# Reading side-chain changes in a minibinder against a Flavobacteriales enzyme

The target is a probable molybdenum cofactor guanylyltransferase from Flavobacteriales.

Target sequence: MKAIIIAGGKSSRMGQDKASMILGRKTLIQHIIDNLSFVFDEIFISGNHSNYPISKGIIKDVTTQKGPMGGIRSALEFCQEDIFVCSCDMPFVSSDLIENILQKKVEYRINVVRFGEKIYPVLGIYPFSILNDLKKTIDNGNLRMTSFLEQQNAHYIDFEDSFEHQLLNINTPENFRNAEIIFNKNL

Starting minibinder: MEGLTSAERIAVFAAQLRPRRNRAYERKVAERGGDPAKLTPADRALLARPAEINRNDLEDFEDRERARQ

Folding the sequences together gives this model.
């Protein structure tokens, strides 16, 4: 299975490019790539820029046009198989969390993380079989991830409170400060 | 990890890294029909990355433990 990092969002609230922000000795995106590399041999970044760090290895850009939903469509078209998707703003997602998703997945369904009432549409598995329905949804202008998940009868993988820190999204300077605090406590 | 010395915390952290590499190896062997003898040179090159990542993570953890002193 190929892993896709969805990186199409704007960074205006951060005041700088999120991909270049450093947590410890690594950029945010390098943390994500490293954790994916324990599980996946092929890792791609779906985004419309050269702003992301490119290192020696398996990283390739996949162009996106319609936010996260467009990024997932383009990745399914490019890969021609089921894909694992991960948001570029979740640097604490561990290889153990990824393994739990793979162990608990249901075949031929969208499988995404849920924590309490919060759904993480850009953390899970999107089967190739839903590509035509995804295309139709995008073409109709329906770009709401949660509505598409409901339409597709997605499988929600529930995670316990011990995983909460791994599900931190970094979208604001306050979120990054919180991430630094968590990281410096030797998580 | 509270109540442990820095050396003990480093040892615990190091022990947690080996399963990550072992799972990556087991997945690659499973892709080859469960036969380790079928691992290609390309497969072995890919499996070097998990080992490198673990080594780098351990060094970073060790440096953070030194900084606490």
């Amino acid at each position: 299975m190929k892993a896709i990092i969805i990186a199409g969002g704007k960074s205006s609230r951060m005041g700088q490019d999120k991909a270049s922000m450093i947590l410890g000795r690594k950029t945010l995106i390098q943390h994500i790539i490293d954790n994916l590399s324990f599980v996946f041999d092929e890792i791609f970044i779906s985004g419309n820029h050269s702003n992301y760090p490119i290192s020696k290895g398996i990283i390739k850009d996949v162009t996106t046009q319609k936010g996260p939903m467009g990024g997932i469509r383009s990745a399914l078209e490019f890969c021609q198989e089921d894909i694992f998707v991960c948001s570029c703003d979740m640097p604490f997602v561990s290889s153990d969390l990824i393994e739990n998703i793979l162990q608990k997945k249901v075949e031929y369904r969208i499988n995404v993380v849920r924590f309490g009432e919060k759904i993480y549409p850009v953390l899970g598995i999107y089967p190739f079989s839903i590509l035509n329905d995804l295309k139709k949804t995008i073409d109709n202008g329906n770009l709401r991830m949660t509505s598409f998940l409901e339409q597709q009868n997605a499988h929600y993988i529930d995670f316990e409170d011990s995983f909460e820190h791994q599900l931190l999204n970094i979208n604001t300077p306050e979120n990054f400060r919180n991430a630094e605090i968590i990281f410096n406590k030797n998580l | 990890m509270e109540g442990l010395t820095s050396a003990e915390r480093i040892a615990v952290f190091a022990a947690q890294l080996r399963p990550r590499r072992n799972r990556a190896y087991e997945r690659k062997v499973a892709e080859r029909g469960g036969d380790p003898a079928k691992l290609t040179p390309a497969d072995r090159a890919l499996l070097a990355r998990p080992a490198e990542i673990n080594r780098n993570d351990l060094e970073d953890f060790e440096d953070r433990e030194r900084a606490r002193q």

All structures and binding effects described here are inferred by computation, and none is an experimental observation.

## Side chains along both binder helices

Problem: The first candidate makes the change D57E in binder helix 2. What does a longer side chain with the same charge do?

Solution: It brings a large predicted loss, so the starting design remains the current lead. Binder D57 forms a salt bridge with target K26 while lying near the negative target D34. With E57, the model finds no reliable binding arrangement. Spacing between these charges may leave little room for an extra methylene group.

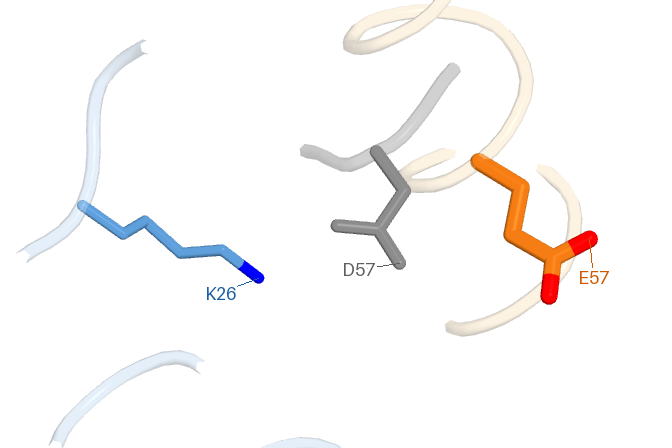
D57E overlaid on the earlier pose, with the old side chain gray, the new one orange and target K26 blue. Throughout, dashed lines are the polar contacts of just the one model drawn; the text goes by what most predictions agree on, which may be fewer bonds.

Problem: How does R21K, which exchanges one positive residue for another in binder helix 1, fare?

Solution: This candidate is far less likely to bind, by the model, and is dropped. Binder R21 only grazes target F38, yet the lysine version cannot be placed with confidence. So faint a contact does not explain the loss.

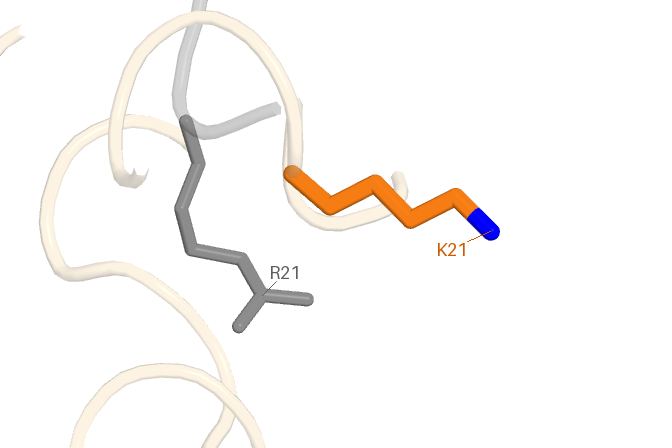
R21K overlaid on the earlier pose, with no target residue near enough to draw.

Problem: What if the same binder position takes a large aromatic ring, through R21W?

Solution: The result is a predicted gain, and this candidate becomes the current lead. Binder W21 brushes target F38 only lightly, just as the arginine does, so the contacts leave the gain unexplained. A positive charge is evidently not required here.

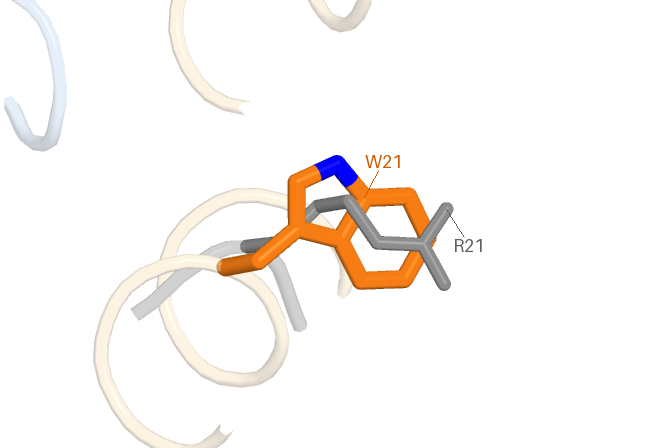
R21W, with no target residue within drawing range.

Problem: With W21 carried forward, what follows from R49N, a shorter, neutral residue in binder helix 2?

Solution: A large predicted loss follows, and R49 stays. The binder's arginine rests against target S37, whereas the asparagine candidate has no dependable placement. Asparagine may be too short to reach this target helix.

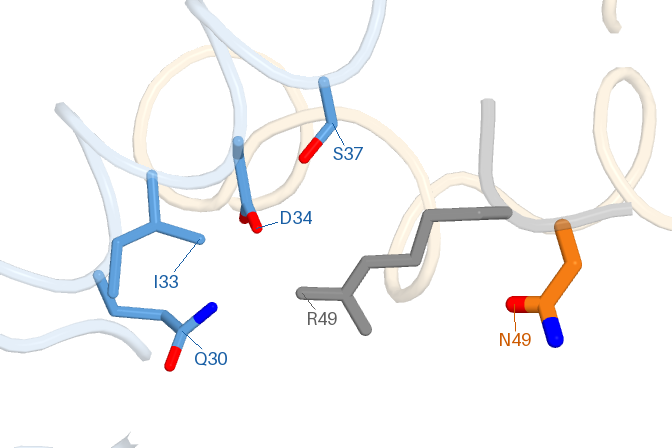
R49N on the earlier pose, beside target Q30, I33, D34 and S37.

Problem: R27E reverses a charge in binder helix 1. Which way does the prediction move?

Solution: By the model, binding becomes much less likely, so the change is discarded. Binder R27 lies against target V39 and forms a salt bridge with target E99. No convincing complex emerges with E27, plausibly because an attraction to E99 turns into repulsion.

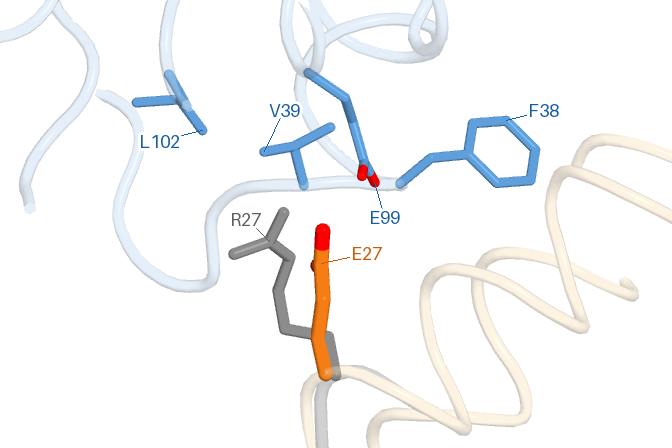
R27E on the earlier pose, among target F38, V39, E99 and L102.

Problem: P19S replaces a proline in binder helix 1 with serine. Does it matter?

Solution: It yields a predicted gain, and S19 joins W21 in the current lead. Neither proline nor serine keeps a steady contact with the target, so any explanation is indirect. Proline lacks the backbone hydrogen used in helical hydrogen bonds, and removing it may steady the helix that presents binder R20, R23 and R27.

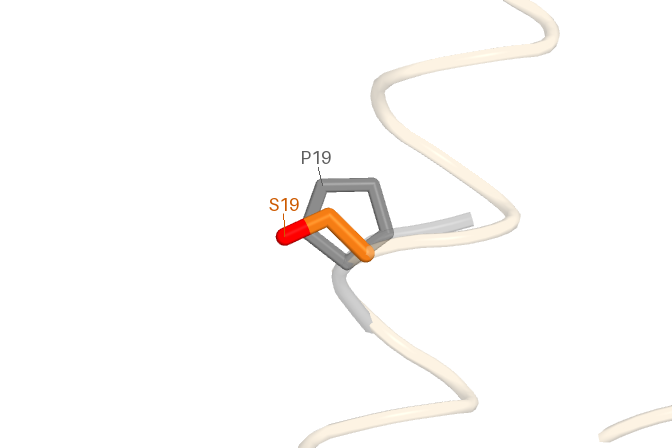
P19S, with no target residue close enough to appear.

Problem: Next door in the binder, R20H substitutes a compact, mostly neutral ring. What happens?

Solution: The predicted loss is large, and R20 is kept. The arginine packs against target F38. With histidine the binder shifts, and H20 instead hydrogen-bonds to the backbone of target Y108 and leans on target R109. Binder R27 loses its packing with target V39, and binder R49 loses the salt bridge it makes with target D34 in the current lead. The new contacts apparently cannot make up for leaving the original arrangement.

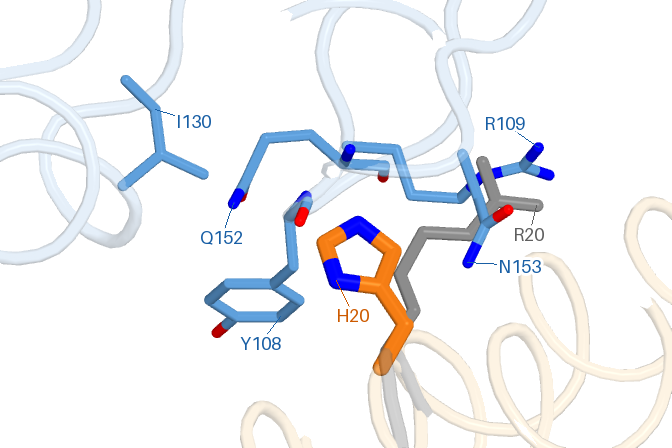
R20H with the old binder laid onto the new pose, near target Y108, R109, I130, Q152 and N153.

## The binder's charged and polar surface

Problem: What is the effect of K28V, which puts a small hydrophobic residue in binder helix 1?

Solution: Predicted binding is essentially unchanged, and the current lead keeps K28. The lysine's salt bridge with target D41 disappears, and valine makes no lasting target contact. Meanwhile, binder E31 no longer sits close to the like-charged D41, and binder R68 gains a hydrogen bond to the backbone of target N184. These effects may offset the missing bridge.

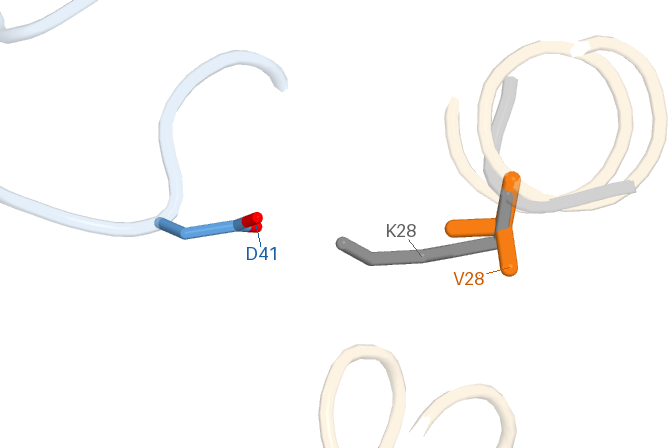
K28V beside target D41.

Problem: How does the binder respond to D63P, late in helix 2?

Solution: It is far less likely to bind, by the model, and the change is set aside. Binder D63 forms a salt bridge with R25 in a target loop, while the proline candidate finds no reliable position. Proline both removes the charge and tends to disrupt helices, and this candidate cannot separate those causes.

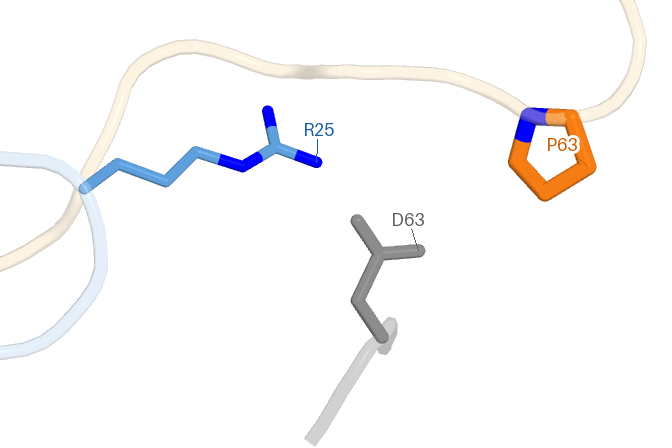
D63P on the earlier pose, next to target R25.

Problem: R49F places an aromatic side chain in binder helix 2. How does it compare with arginine?

Solution: It produces a large predicted loss and is not kept. In the current lead, binder R49 forms a salt bridge with target D34. With F49, the model cannot settle on a complex. Since a small polar residue and a bulky nonpolar one both fare badly, the position probably benefits from arginine's combination of reach and charge.

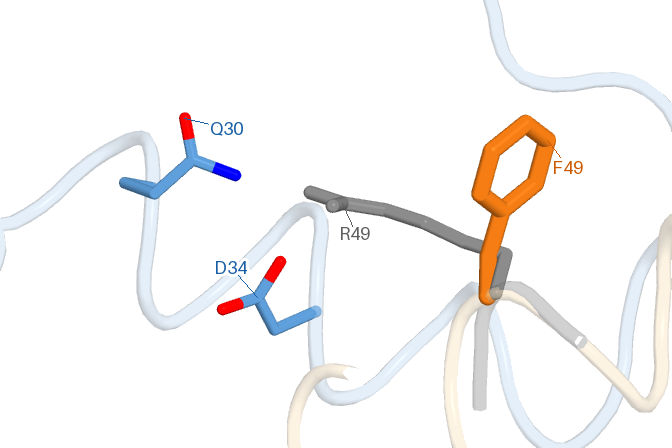
R49F on the earlier pose, with target Q30 and D34.

Problem: E59D shortens an acidic side chain in binder helix 2. What is the outcome?

Solution: The candidate is about as likely to bind as before, by the model, and E59 stays. Either acid makes only glancing contact with target R25. Length seems to matter less at this loosely engaged position than at binder D57.

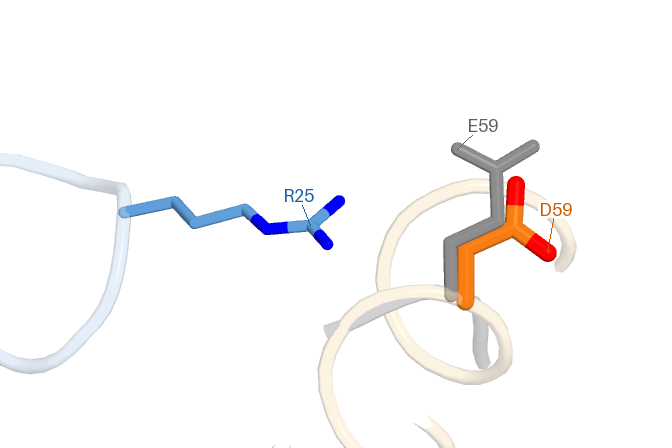
E59D near target R25.

Problem: R27Q puts a neutral, polar residue in binder helix 1. How does this candidate do?

Solution: It suffers a large predicted loss, leaving the current lead in place. Binder R27 here hydrogen-bonds to the backbone of target F38, packs against target V39 and pairs with target E99. The glutamine version has no trustworthy placement. Because glutamine adds no negative charge, repulsion cannot explain both losses at this position, and arginine's own interactions probably matter.

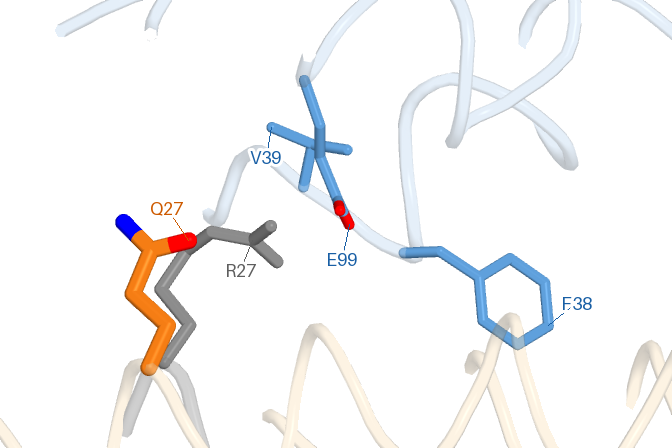
R27Q on the earlier pose, alongside target F38, V39 and E99.

Problem: One helical turn earlier in the binder, what does R23E do?

Solution: Binding is much less likely, by the model, so R23 remains. This arginine makes salt bridges with target D96 and E99, and the glutamate candidate yields no credible complex. An acid facing that acidic stretch of helix would be expected to be repelled.

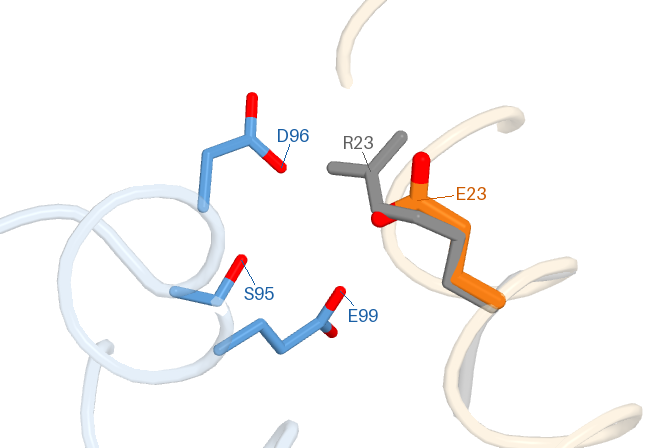
R23E on the earlier pose, by target S95, D96 and E99.

Problem: D60Y trades an acid in binder helix 2 for a tyrosine. Where does that leave the design?

Solution: The prediction stays roughly level, and D60 is retained. The aspartate packs against target R25 and forms a salt bridge with it. Tyrosine gives up the bridge and spreads over target G24, R25, F183 and L187, while binder R64 moves its packing from target F183 to N184 and L187. Broader packing seems to compensate for the lost charge pair without surpassing it.

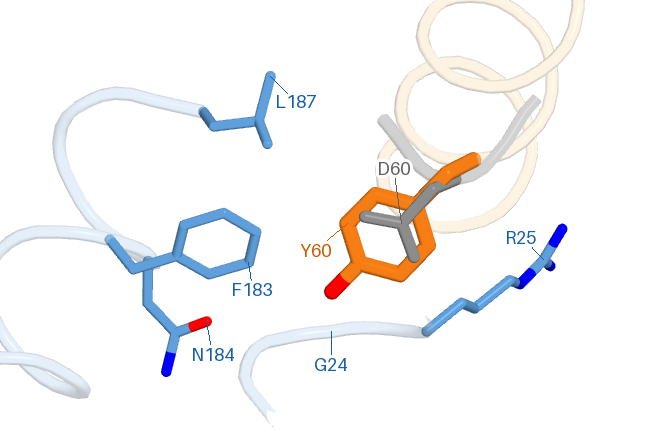
D60Y among target G24, R25, F183, N184 and L187.

Problem: What about a tyrosine one turn earlier in that binder helix, through N56Y?

Solution: This is a predicted loss, and the change is dropped. Binder N56 has no persistent target contact, whereas Y56 lies against target R25 and K26. Added contact alone does not explain a loss. One possibility is that the ring interferes with how these basic residues meet the binder's nearby acids.

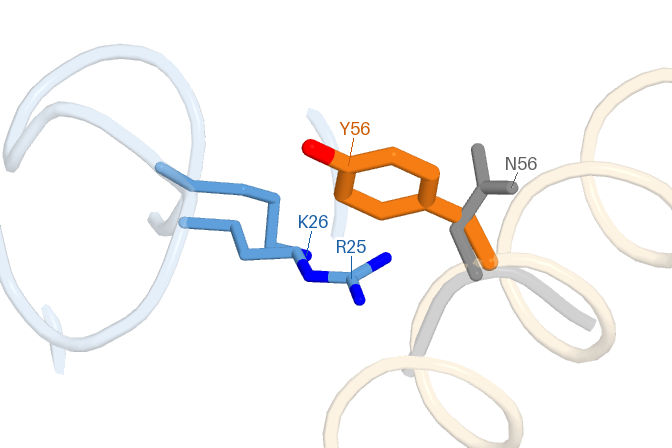
N56Y with target R25 and K26.

## The surface around target F38

Problem: R20Y brings a tyrosine into binder helix 1. What does the model make of it?

Solution: It predicts a large loss, so R20 stays. The arginine rests on target F38, and although tyrosine could in principle stack on that ring, the candidate gives no well-defined complex. Together with the histidine result, this suggests that a ring cannot replace arginine's long, flexible, charged side chain here.

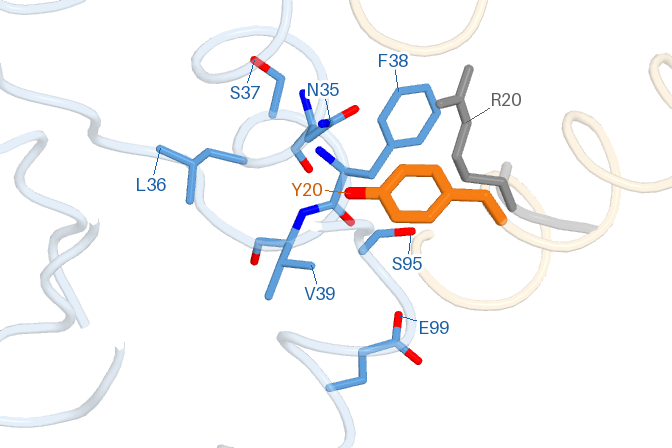
R20Y on the earlier pose, with target residues including S37, F38, V39, S95 and E99.

Problem: P50L exchanges a proline in binder helix 2 for leucine. How does it fare?

Solution: The candidate is more likely to bind, by the model, and becomes the current lead. Binder P50 contacts target F38, while L50 covers both S37 and F38. Elsewhere, binder W21 now packs against target F38, binder F61 gains a backbone hydrogen bond to target N186, and binder R64 meets target N184. Binder L46 loses contact with target D41, and binder R49 loses its salt bridge with target D34. Leucine may help through fuller hydrophobic packing, a more regular helix, or both.

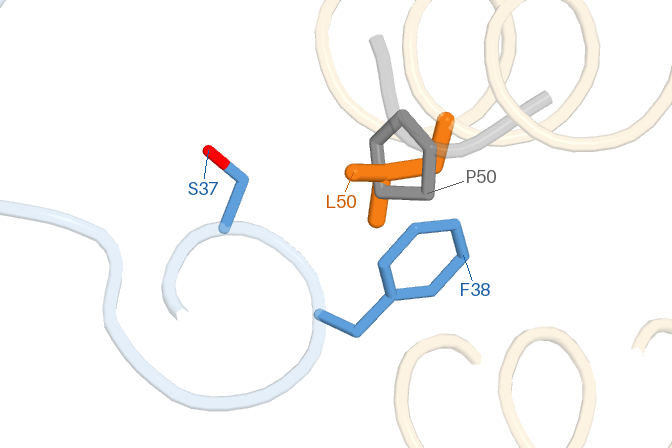
P50L beside target S37 and F38.

Problem: With L50 carried forward, what comes of L50E, which makes that binder position acidic?

Solution: A predicted loss results, and leucine is kept. Binder E50 still touches target F38 but gives up leucine's contact with target S37. Binder W21 also loses its packing with F38, although binder A24 gains contact with that ring and binder R20 reaches target S95. A carboxylate probably suits this aromatic patch less well than a hydrocarbon does.

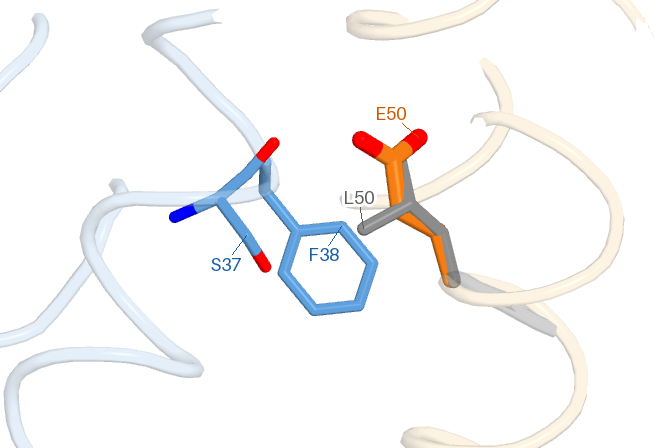
L50E beside target S37 and F38.

## The whole interface

The best design overall carries R21W, P19S and P50L. By the model, it is far more likely to bind than the starting design, and its interface is predicted with confidence.

Final sequence: MEGLTSAERIAVFAAQLRSRWNRAYERKVAERGGDPAKLTPADRALLARLAEINRNDLEDFEDRERARQ

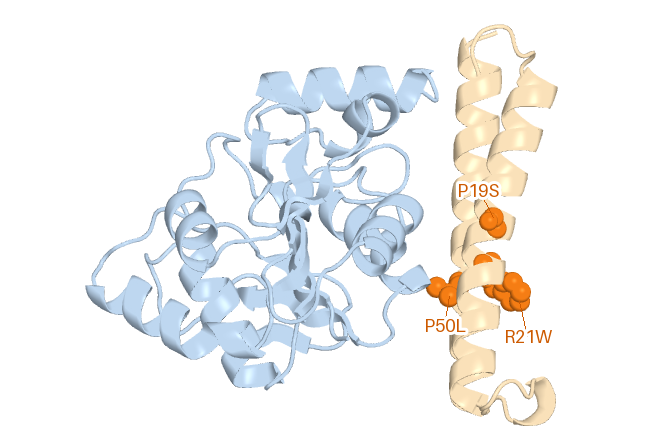
The final complex, with the target pale blue, the binder pale orange and the side chains changed by P19S, R21W and P50L as orange spheres.

The predictions favor a binder that surrounds target F38, here with R20, W21, L50, I53 and N54. Among the residues tried, binder position 20 does best with arginine, 21 with tryptophan and 50 with leucine.

Around that patch, they favor complementary charges. Binder R23 faces target D96 and E99. Binder R27 hydrogen-bonds to the backbone of target V39 and pairs with a target acid, D41 in the final design and E99 in earlier ones. Binder D57 meets target K26 and is preferred over the longer glutamate, while binder D63 meets target R25. Arginine is also preferred at binder position 49, although its contacts vary between designs. Binder R9, F61, R64, E65 and R68 engage the target stretch from F183 to N186, but no candidate tests them.

The model tolerates the binder changes K28V, E59D and D60Y without rewarding them. It disfavors acids at binder positions 23, 27 and 50, glutamine at 27, lysine at 21, asparagine at 49, and the rings tried at 20, 49 and 56. It also favors keeping proline out of the helices at binder positions 19, 50 and 63.